The surface this minibinder covers on aspartate kinase from Actinophytocola consists of a helix, a neighbouring strand and the loops around them. All structures and outcomes described here are model predictions, not experimental results.

Target sequence: MHASSTAAKITVTGVPDHATAAVLRVVAEQGVVPGMVSRNPAGPVAVAFTVDRSAGPVVLAALGAARDRIGFRTVDLDDNVAVVMLTGAGLRADPVVPATFCEVLAREGVRLGLVSFDNARISATCGGHEAEATVRALREVFEVGRGVPTSRGWWRPSATIGR

Starting binder: QNFLKFDDDDGGLSLDDIKKLYAAAYDSDDEKQEKIKKRIMSKLTPKQRKKVRKFMSQFIVNDEEALFLFIAAAYIVIRKEEQQ

The predicted pose of the binder on its target:
Amino acid sequence: MHASSTAAKITVTGVPDHATAAVLRVVAEQGVVPGMVSRNPAGPVAVAFTVDRSAGPVVLAALGAARDRIGFRTVDLDDNVAVVMLTGAGLRADPVVPATFCEVLAREGVRLGLVSFDNARISATCGGHEAEATVRALREVFEVGRGVPTSRGWWRPSATIGR
Amino acid sequence: QNFLKFDDDDGGLSLDDIKKLYAAAYDSDDEKQEKIKKRIMSKLTPKQRKKVRKFMSQFIVNDEEALFLFIAAAYIVIRKEEQQ
Repeated sequence: MHASSTAAKITVTGVPDHATAAVLRVVAEQGVVPGMVSRNPAGPVAVAFTVDRSAGPVVLAALGAARDRIGFRTVDLDDNVAVVMLTGAGLRADPVVPATFCEVLAREGVRLGLVSFDNARISATCGGHEAEATVRALREVFEVGRGVPTSRGWWRPSATIGR
Repeated sequence: QNFLKFDDDDGGLSLDDIKKLYAAAYDSDDEKQEKIKKRIMSKLTPKQRKKVRKFMSQFIVNDEEALFLFIAAAYIVIRKEEQQ
């Protein structure tokens, strides 16, 4: 059930290069732990991350109040995102698994999703109404079974769906 | 030790080559990961590099994980060419 919490995506644009920590500190001051944090490392920075959907408005408001102090250009909240995940054994051993995951996302029309890779999990954001179709497509490929020829593990697609 | 050497310079990058490089990347430090990226890039044709960039542009990933998206994209591009 590690995929059951609902999510919102926050995107902060025009962040001064040294100010990423200030953005994340404002988030932490709200008692919120952001997920899937992504940052452009050069030039004017965009910082994007997920939070629990219920925390979205509080984080958005807090960043808005800090805008002039931090010096970023905009902050946006998308409160209708889901996080789709693939968990299982063998994810790091064979590129066919992450390649197939990303192909399914592309086929389902997921664009500009945050994507995260680690040893036991591949995660991506998608629109909330894309999530059920995307998980179903992942299950057809990974759980029905024979579509991943070099895989030696099992994989469980799941999603956190926003309302 | 450079276990990533390949004797075949005639062709592009095979799917087996990508699998070996992917596995090596997980157990490598930043310096070795950069060498892996450069080796994959050098074996892609300009047309393949364009397709890889186009695929990657659909997603946002942090710098530490960008290598793994890149390798996945290269795998997809080459596999589709072998299927054609």

Each mutant is made from the template, meaning the best design so far, and compared with it. Mutated residues always belong to the binder, and their contact partners to the target.

Leu69→Thr changes a helix 4 residue that rests against target Phe117. Against the template, this mutant loses heavily on predicted affinity. Threonine hardly reaches the ring, which suggests it is too short and polar to replace leucine.

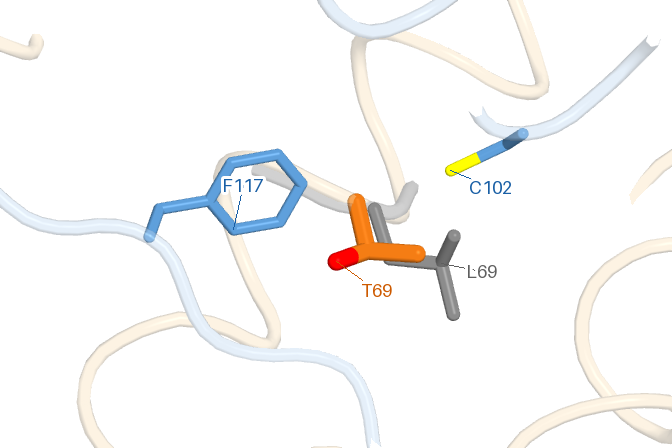
Leu69→Thr near target Cys102 and Phe117, with the old side chain gray, the new one orange and target residues blue. These views use one predicted model apiece and draw its polar contacts as dashes; the description keeps to bonds found in a majority of the models.

Tyr22→Arg comes with Glu65→Met. Tyr22, in helix 1, hydrogen-bonds to the target's Leu91 backbone and covers Arg92 through Pro95, plus Pro98. Loop residue Glu65 touches Ser116 and Phe117 and bonds to the latter's backbone. The pair seems to hurt predicted binding badly. Arginine keeps only Asp94, Pro95 and Pro98, bonding to the Asp94 backbone, while methionine lies along Val115 to Phe117 without the hydrogen bond. Either loss could be responsible.

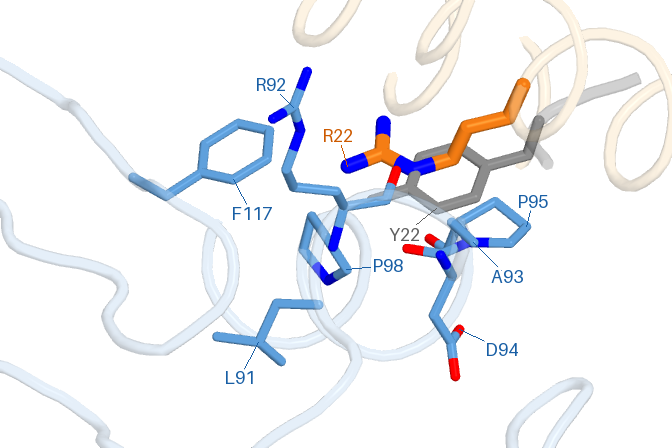
Tyr22→Arg beside target Leu91 through Pro95 and Pro98.

Ile18→Ala and Arg79→Lys alter a helix 1 residue that grazes target Pro95 and a helix 4 residue salt-bridged to Glu103. The predicted binding verdict is much worse. Alanine touches Pro95, but lysine finds no lasting partner, and binder Tyr75 and Ile76 lose Pro95 and Glu103, respectively. Lysine's shorter reach may matter, though the alanine could also disturb the binder's own packing.

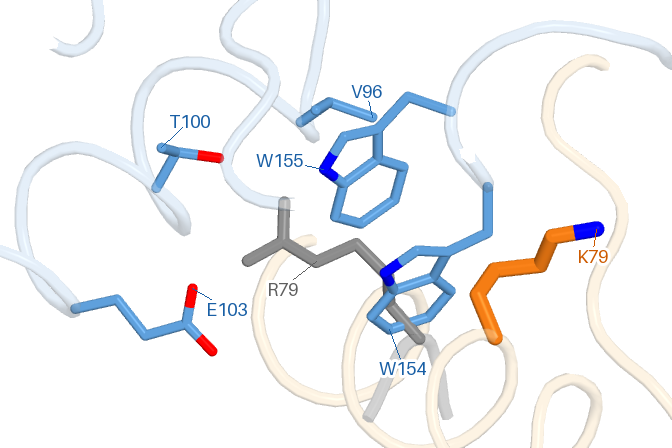
Arg79→Lys near target Val96, Thr100 and Glu103.

Lys19→Gln, at a helix 1 contact with target Pro95, is paired with Glu65→Val, at the Phe117 backbone bond. With these mutations, the modelled complex weakens. Glutamine adds hydrogen bonds to Asp94 and Ser151, while valine still touches Ser116 and Phe117 but cannot make glutamate's bond. The gains apparently fall short of the losses.

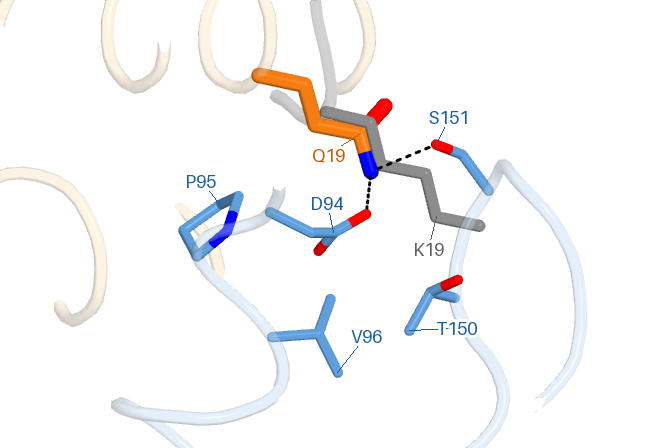
Lys19→Gln near target Asp94, Pro95 and Ser151.

Phe59→Met and Leu69→Met replace a loop ring lying against target Cys102, Leu105 and Val115, and the leucine on Phe117. The computed effect is unfavorable for binding. Met69 adds Val115, while Met59 trades Cys102 and Leu105 for Leu112, and binder Gln58 loses its backbone bond to Leu112. The ring may have helped hold the loop in position.

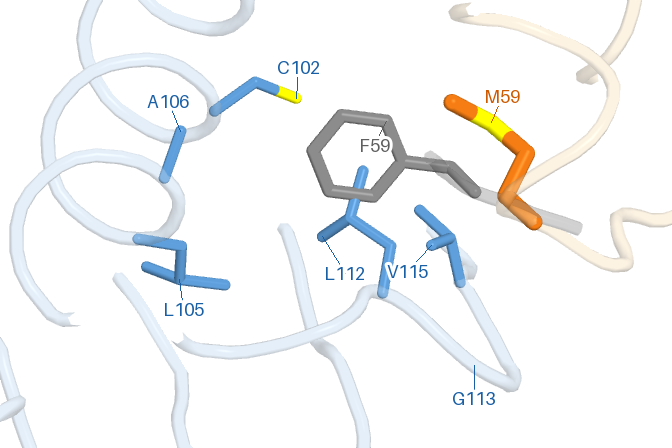
Phe59→Met among target Cys102, Leu105, Leu112 and Val115.

Phe68→Tyr and Lys80→Arg both sit in helix 4, where Phe68 has no consistent target contact and Lys80 only brushes Glu103. This mutant beats the template on predicted affinity. Tyr68 and binder Val61 now meet Phe117, and Arg80 forms a salt bridge with Glu103. Better enclosure of the ring, arginine's longer reach, or both could explain the gain. Both mutations enter the template.

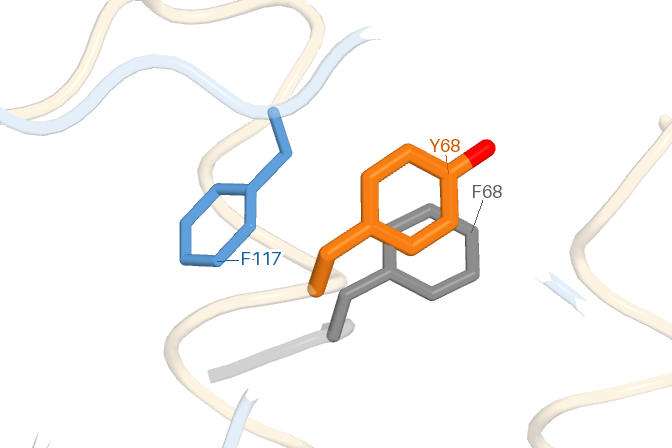
Phe68→Tyr beside target Phe117.

Phe55→Met replaces a helix 3 ring that leans on target Cys102. It seems to hurt predicted binding severely. Methionine makes no stable target contact, and binder Val61 and Ala72 lose Phe117 and Pro98, respectively. A broad, rigid ring probably seats this region better than a flexible chain.

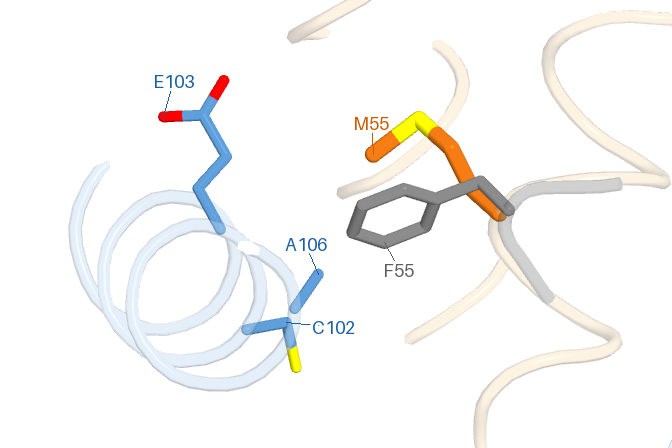
Phe55→Met near target Cys102, Glu103 and Ala106.

Ile76→Leu changes a helix 4 contact with target Ala99 and Glu103. Predicted binding worsens. Leucine keeps both partners, but binder Tyr75 loses Ala99 and binder Val61 moves from Phe117 to Val115. The different branching may shift the surrounding fit.

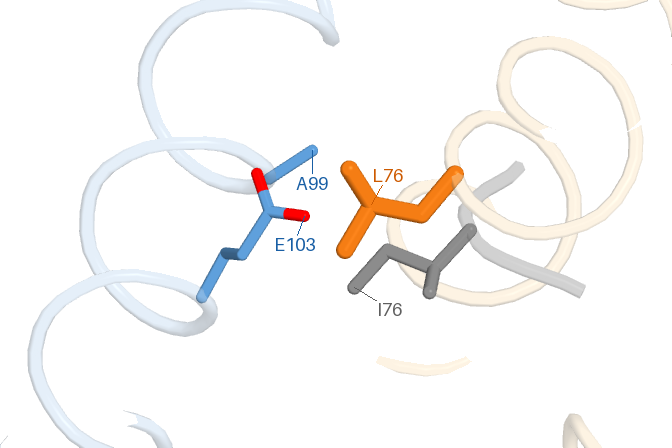
Ile76→Leu against target Ala99 and Glu103.

Glu65→Met returns with Arg79→Ala. In this template Glu65 bonds to target Ser116 and the Phe117 backbone, close to the like-charged Asp118, while Arg79 pairs with Glu103. Owing to the pair, the modelled complex weakens sharply. Methionine only touches Phe117, and alanine holds no target contact. Any relief from charge repulsion seems outweighed by the missing polar bonds.

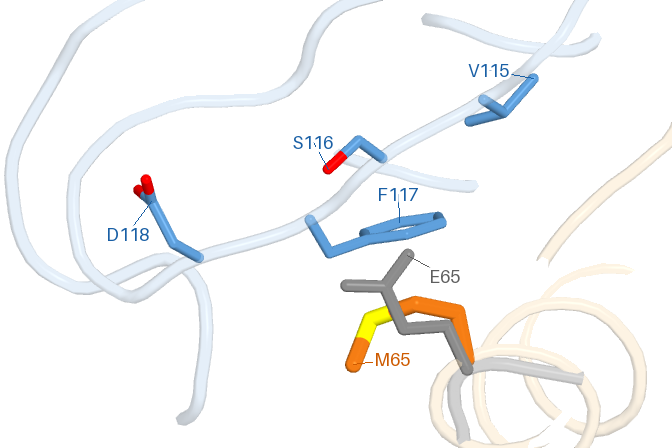
Glu65→Met beside target Val115 through Asp118.

Phe59→Met is combined with Asp63→Glu, changing the ring on target Cys102, Leu105 and Val115 and a loop residue salt-bridged to Arg39. The expected effect on binding is strongly unfavorable. Met59 again leaves the target helix, Glu63 has no steady partner, and binder Gln58 and Val61 lose backbone bonds. The resemblance to the earlier Met59 mutant casts suspicion on that mutation without isolating it.

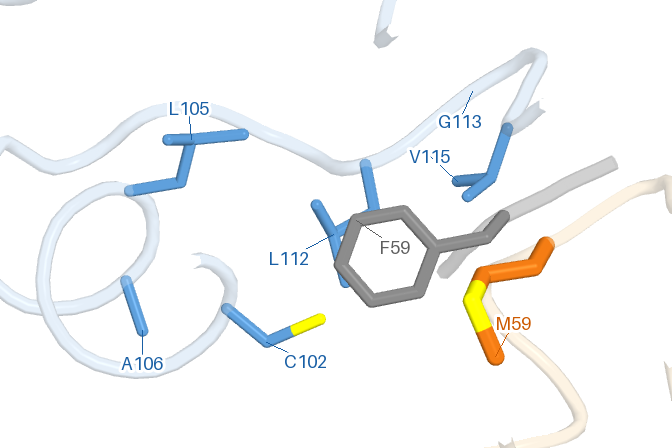
Phe59→Met near target Cys102, Leu105, Leu112 and Val115.

Arg53→Lys changes a helix 3 residue that just skims target Ala42. The mutant roughly ties with the template on predicted affinity and is not kept. Lysine skims Ala42 too, so this position looks peripheral.

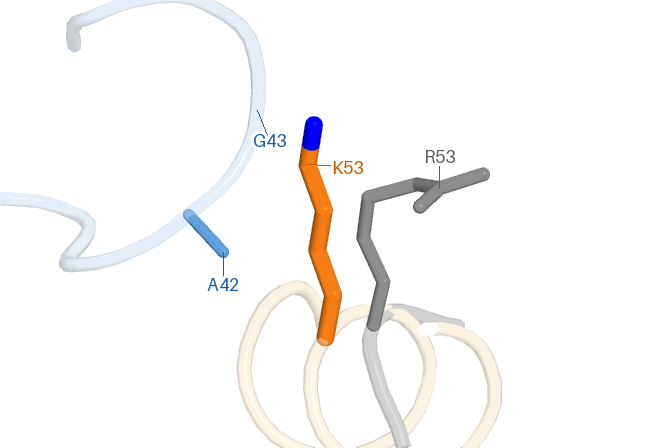
Arg53→Lys near target Ala42 and Gly43.

Phe59→Val and Val61→Asp alter the ring on target Cys102, Leu105 and Val115, and a loop valine that touches Pro41 and Phe117 and pairs backbones with Arg39. Together they seem to hurt predicted binding greatly. Both new residues make backbone bonds to Leu112, and Asp61 salt-bridges to Arg111, while binder Gln58 and Ile60 lose their bonds to Leu112 and Gly113. The loop appears to have slipped along the target strand.

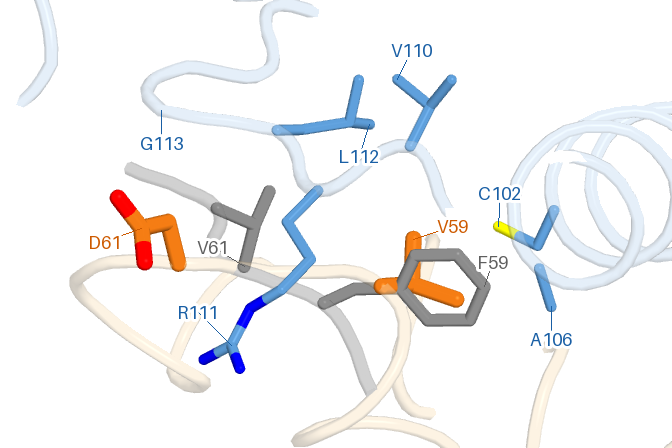
Phe59→Val and Val61→Asp near target Cys102, Arg111 and Leu112, with the old binder laid onto the new pose.

Arg53→Leu and Asp63→Ala replace the residue skimming target Ala42 and the one salt-bridged to Arg39. Predicted binding holds about steady, and the template stays. Neither new residue keeps a target contact, suggesting that the Arg39 salt bridge contributes little.

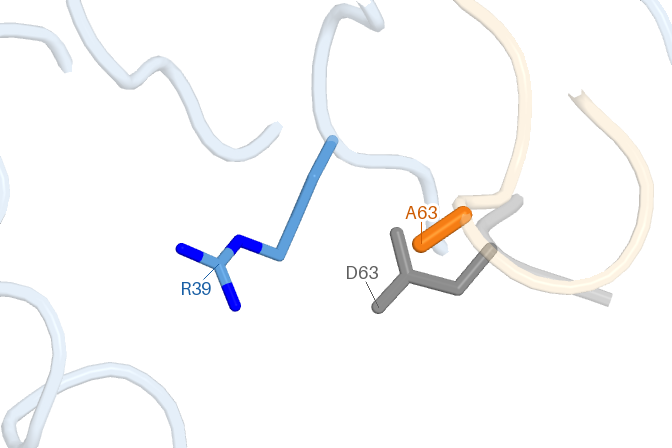
Asp63→Ala beside target Arg39.

Asp63→Glu alone lengthens that same partner of target Arg39. Owing to this mutation, the modelled complex strengthens. Glu63 lies against Arg39 and Asn40 and makes a backbone-to-backbone bond with Arg39 in place of the salt bridge. Binder Val61 gains a bond to Ser38, and binder Ile60 reaches Val45. The benefit probably comes from a better-seated loop, an arrangement not seen alongside Met59. Glu63 joins the template.

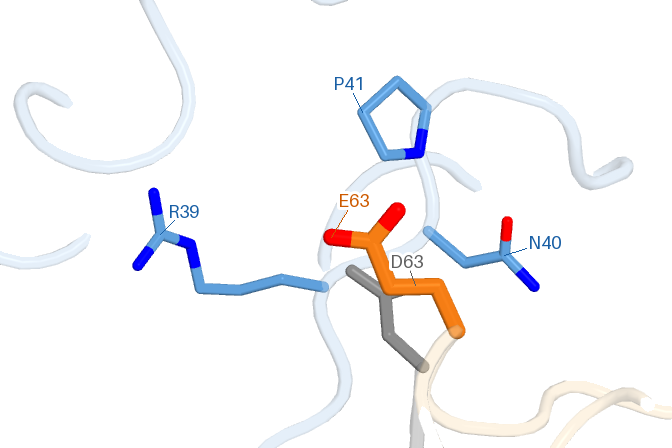
Asp63→Glu beside target Arg39, Asn40 and Pro41.

Phe55→His and Phe59→Gly replace the rings that share target Cys102, the first also touching Glu103 and the second Leu105 and Val115. The computed effect on binding is very unfavorable. Histidine makes no lasting contact, and glycine only grazes Leu112 and Gly113. The likely cost is lost hydrophobic cover on the target helix.

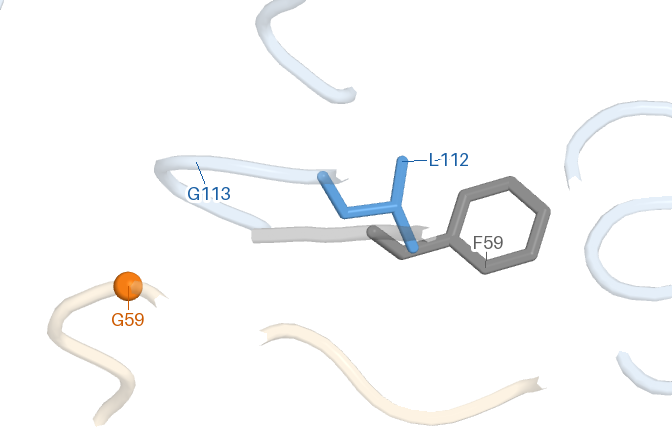
Phe59→Gly near target Leu112 and Gly113, with the old binder laid onto the new pose.

Glu65→Gly changes the residue bonded to the target's Phe117 backbone. This mutant falls far behind the template on predicted affinity. Glycine scarcely meets Phe117, and new bonds from binder Asn62 to Val115 and Ser116 do not make up the difference. Every replacement of Glu65 loses the Phe117 bond, making it a plausible cause, although glycine may also loosen the loop.

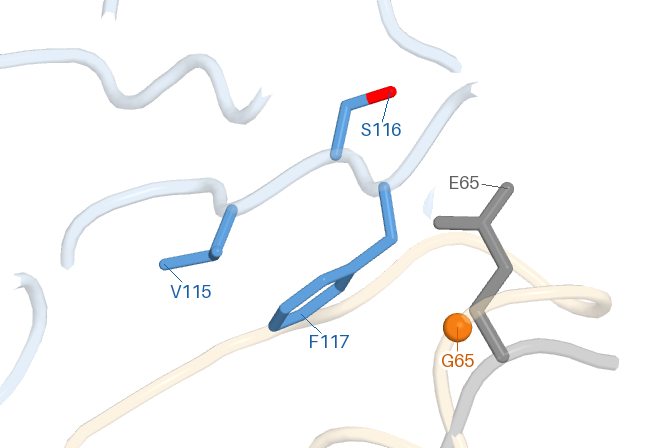
Glu65→Gly beside target Val115, Ser116 and Phe117.

Tyr75→Val changes a helix 4 ring spanning target Pro95, Val96 and Ala99. It seems to hurt predicted binding. Valine keeps Pro95 and Ala99 but misses Val96, probably because it is too small to cover the whole patch.

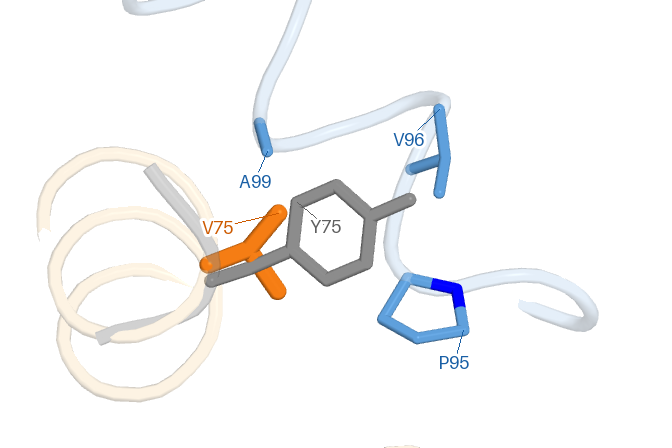
Tyr75→Val against target Pro95, Val96 and Ala99.

The best design overall carries Phe68→Tyr, Lys80→Arg and Asp63→Glu. It is predicted to bind far better than the starting binder, with a confidently modelled interface.

Final binder: QNFLKFDDDDGGLSLDDIKKLYAAAYDSDDEKQEKIKKRIMSKLTPKQRKKVRKFMSQFIVNEEEALYLFIAAAYIVIRREEQQ

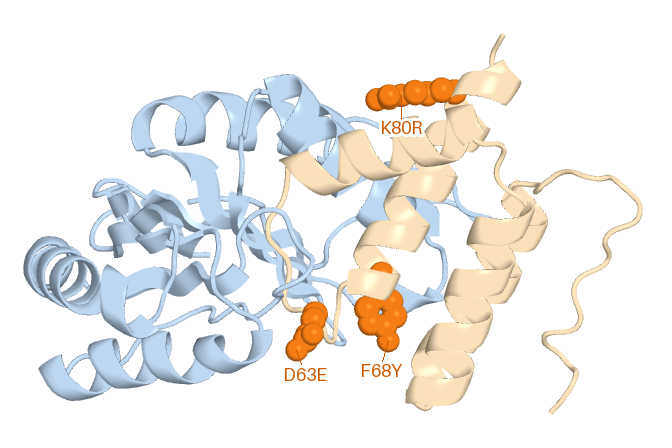
The whole final complex, with the target pale blue, the binder pale orange and side chains that differ from the start as orange spheres.

For this target, the predictions favor large hydrophobic side chains along its helix: binder Phe55 and Phe59 around target Cys102, binder Tyr75 across Pro95, Val96 and Ala99, and isoleucine over leucine at binder position 76. Binder Tyr22 covers the stretch around target Pro95, though it was never mutated alone. Target Phe117 is best surrounded by binder Leu69, Val61 and Tyr68.

The favored polar contacts are binder Glu65 to the target's Phe117 backbone, and arginines at binder positions 79 and 80 to Glu103, bearing in mind that those two positions, like 68, changed only in double mutants. The binder loop does best with its backbone paired to target Leu112, Gly113 and Val115, and with glutamate at position 63 lying against Arg39 and Asn40. Binder position 53 tolerates both lysine and leucine.

The predictions argue against swapping the interface rings for smaller or more flexible side chains, putting a short polar residue at binder position 69, or giving up Glu65. A new salt bridge or hydrogen bond is no guarantee of improvement, especially when the loop shifts out of register to make it.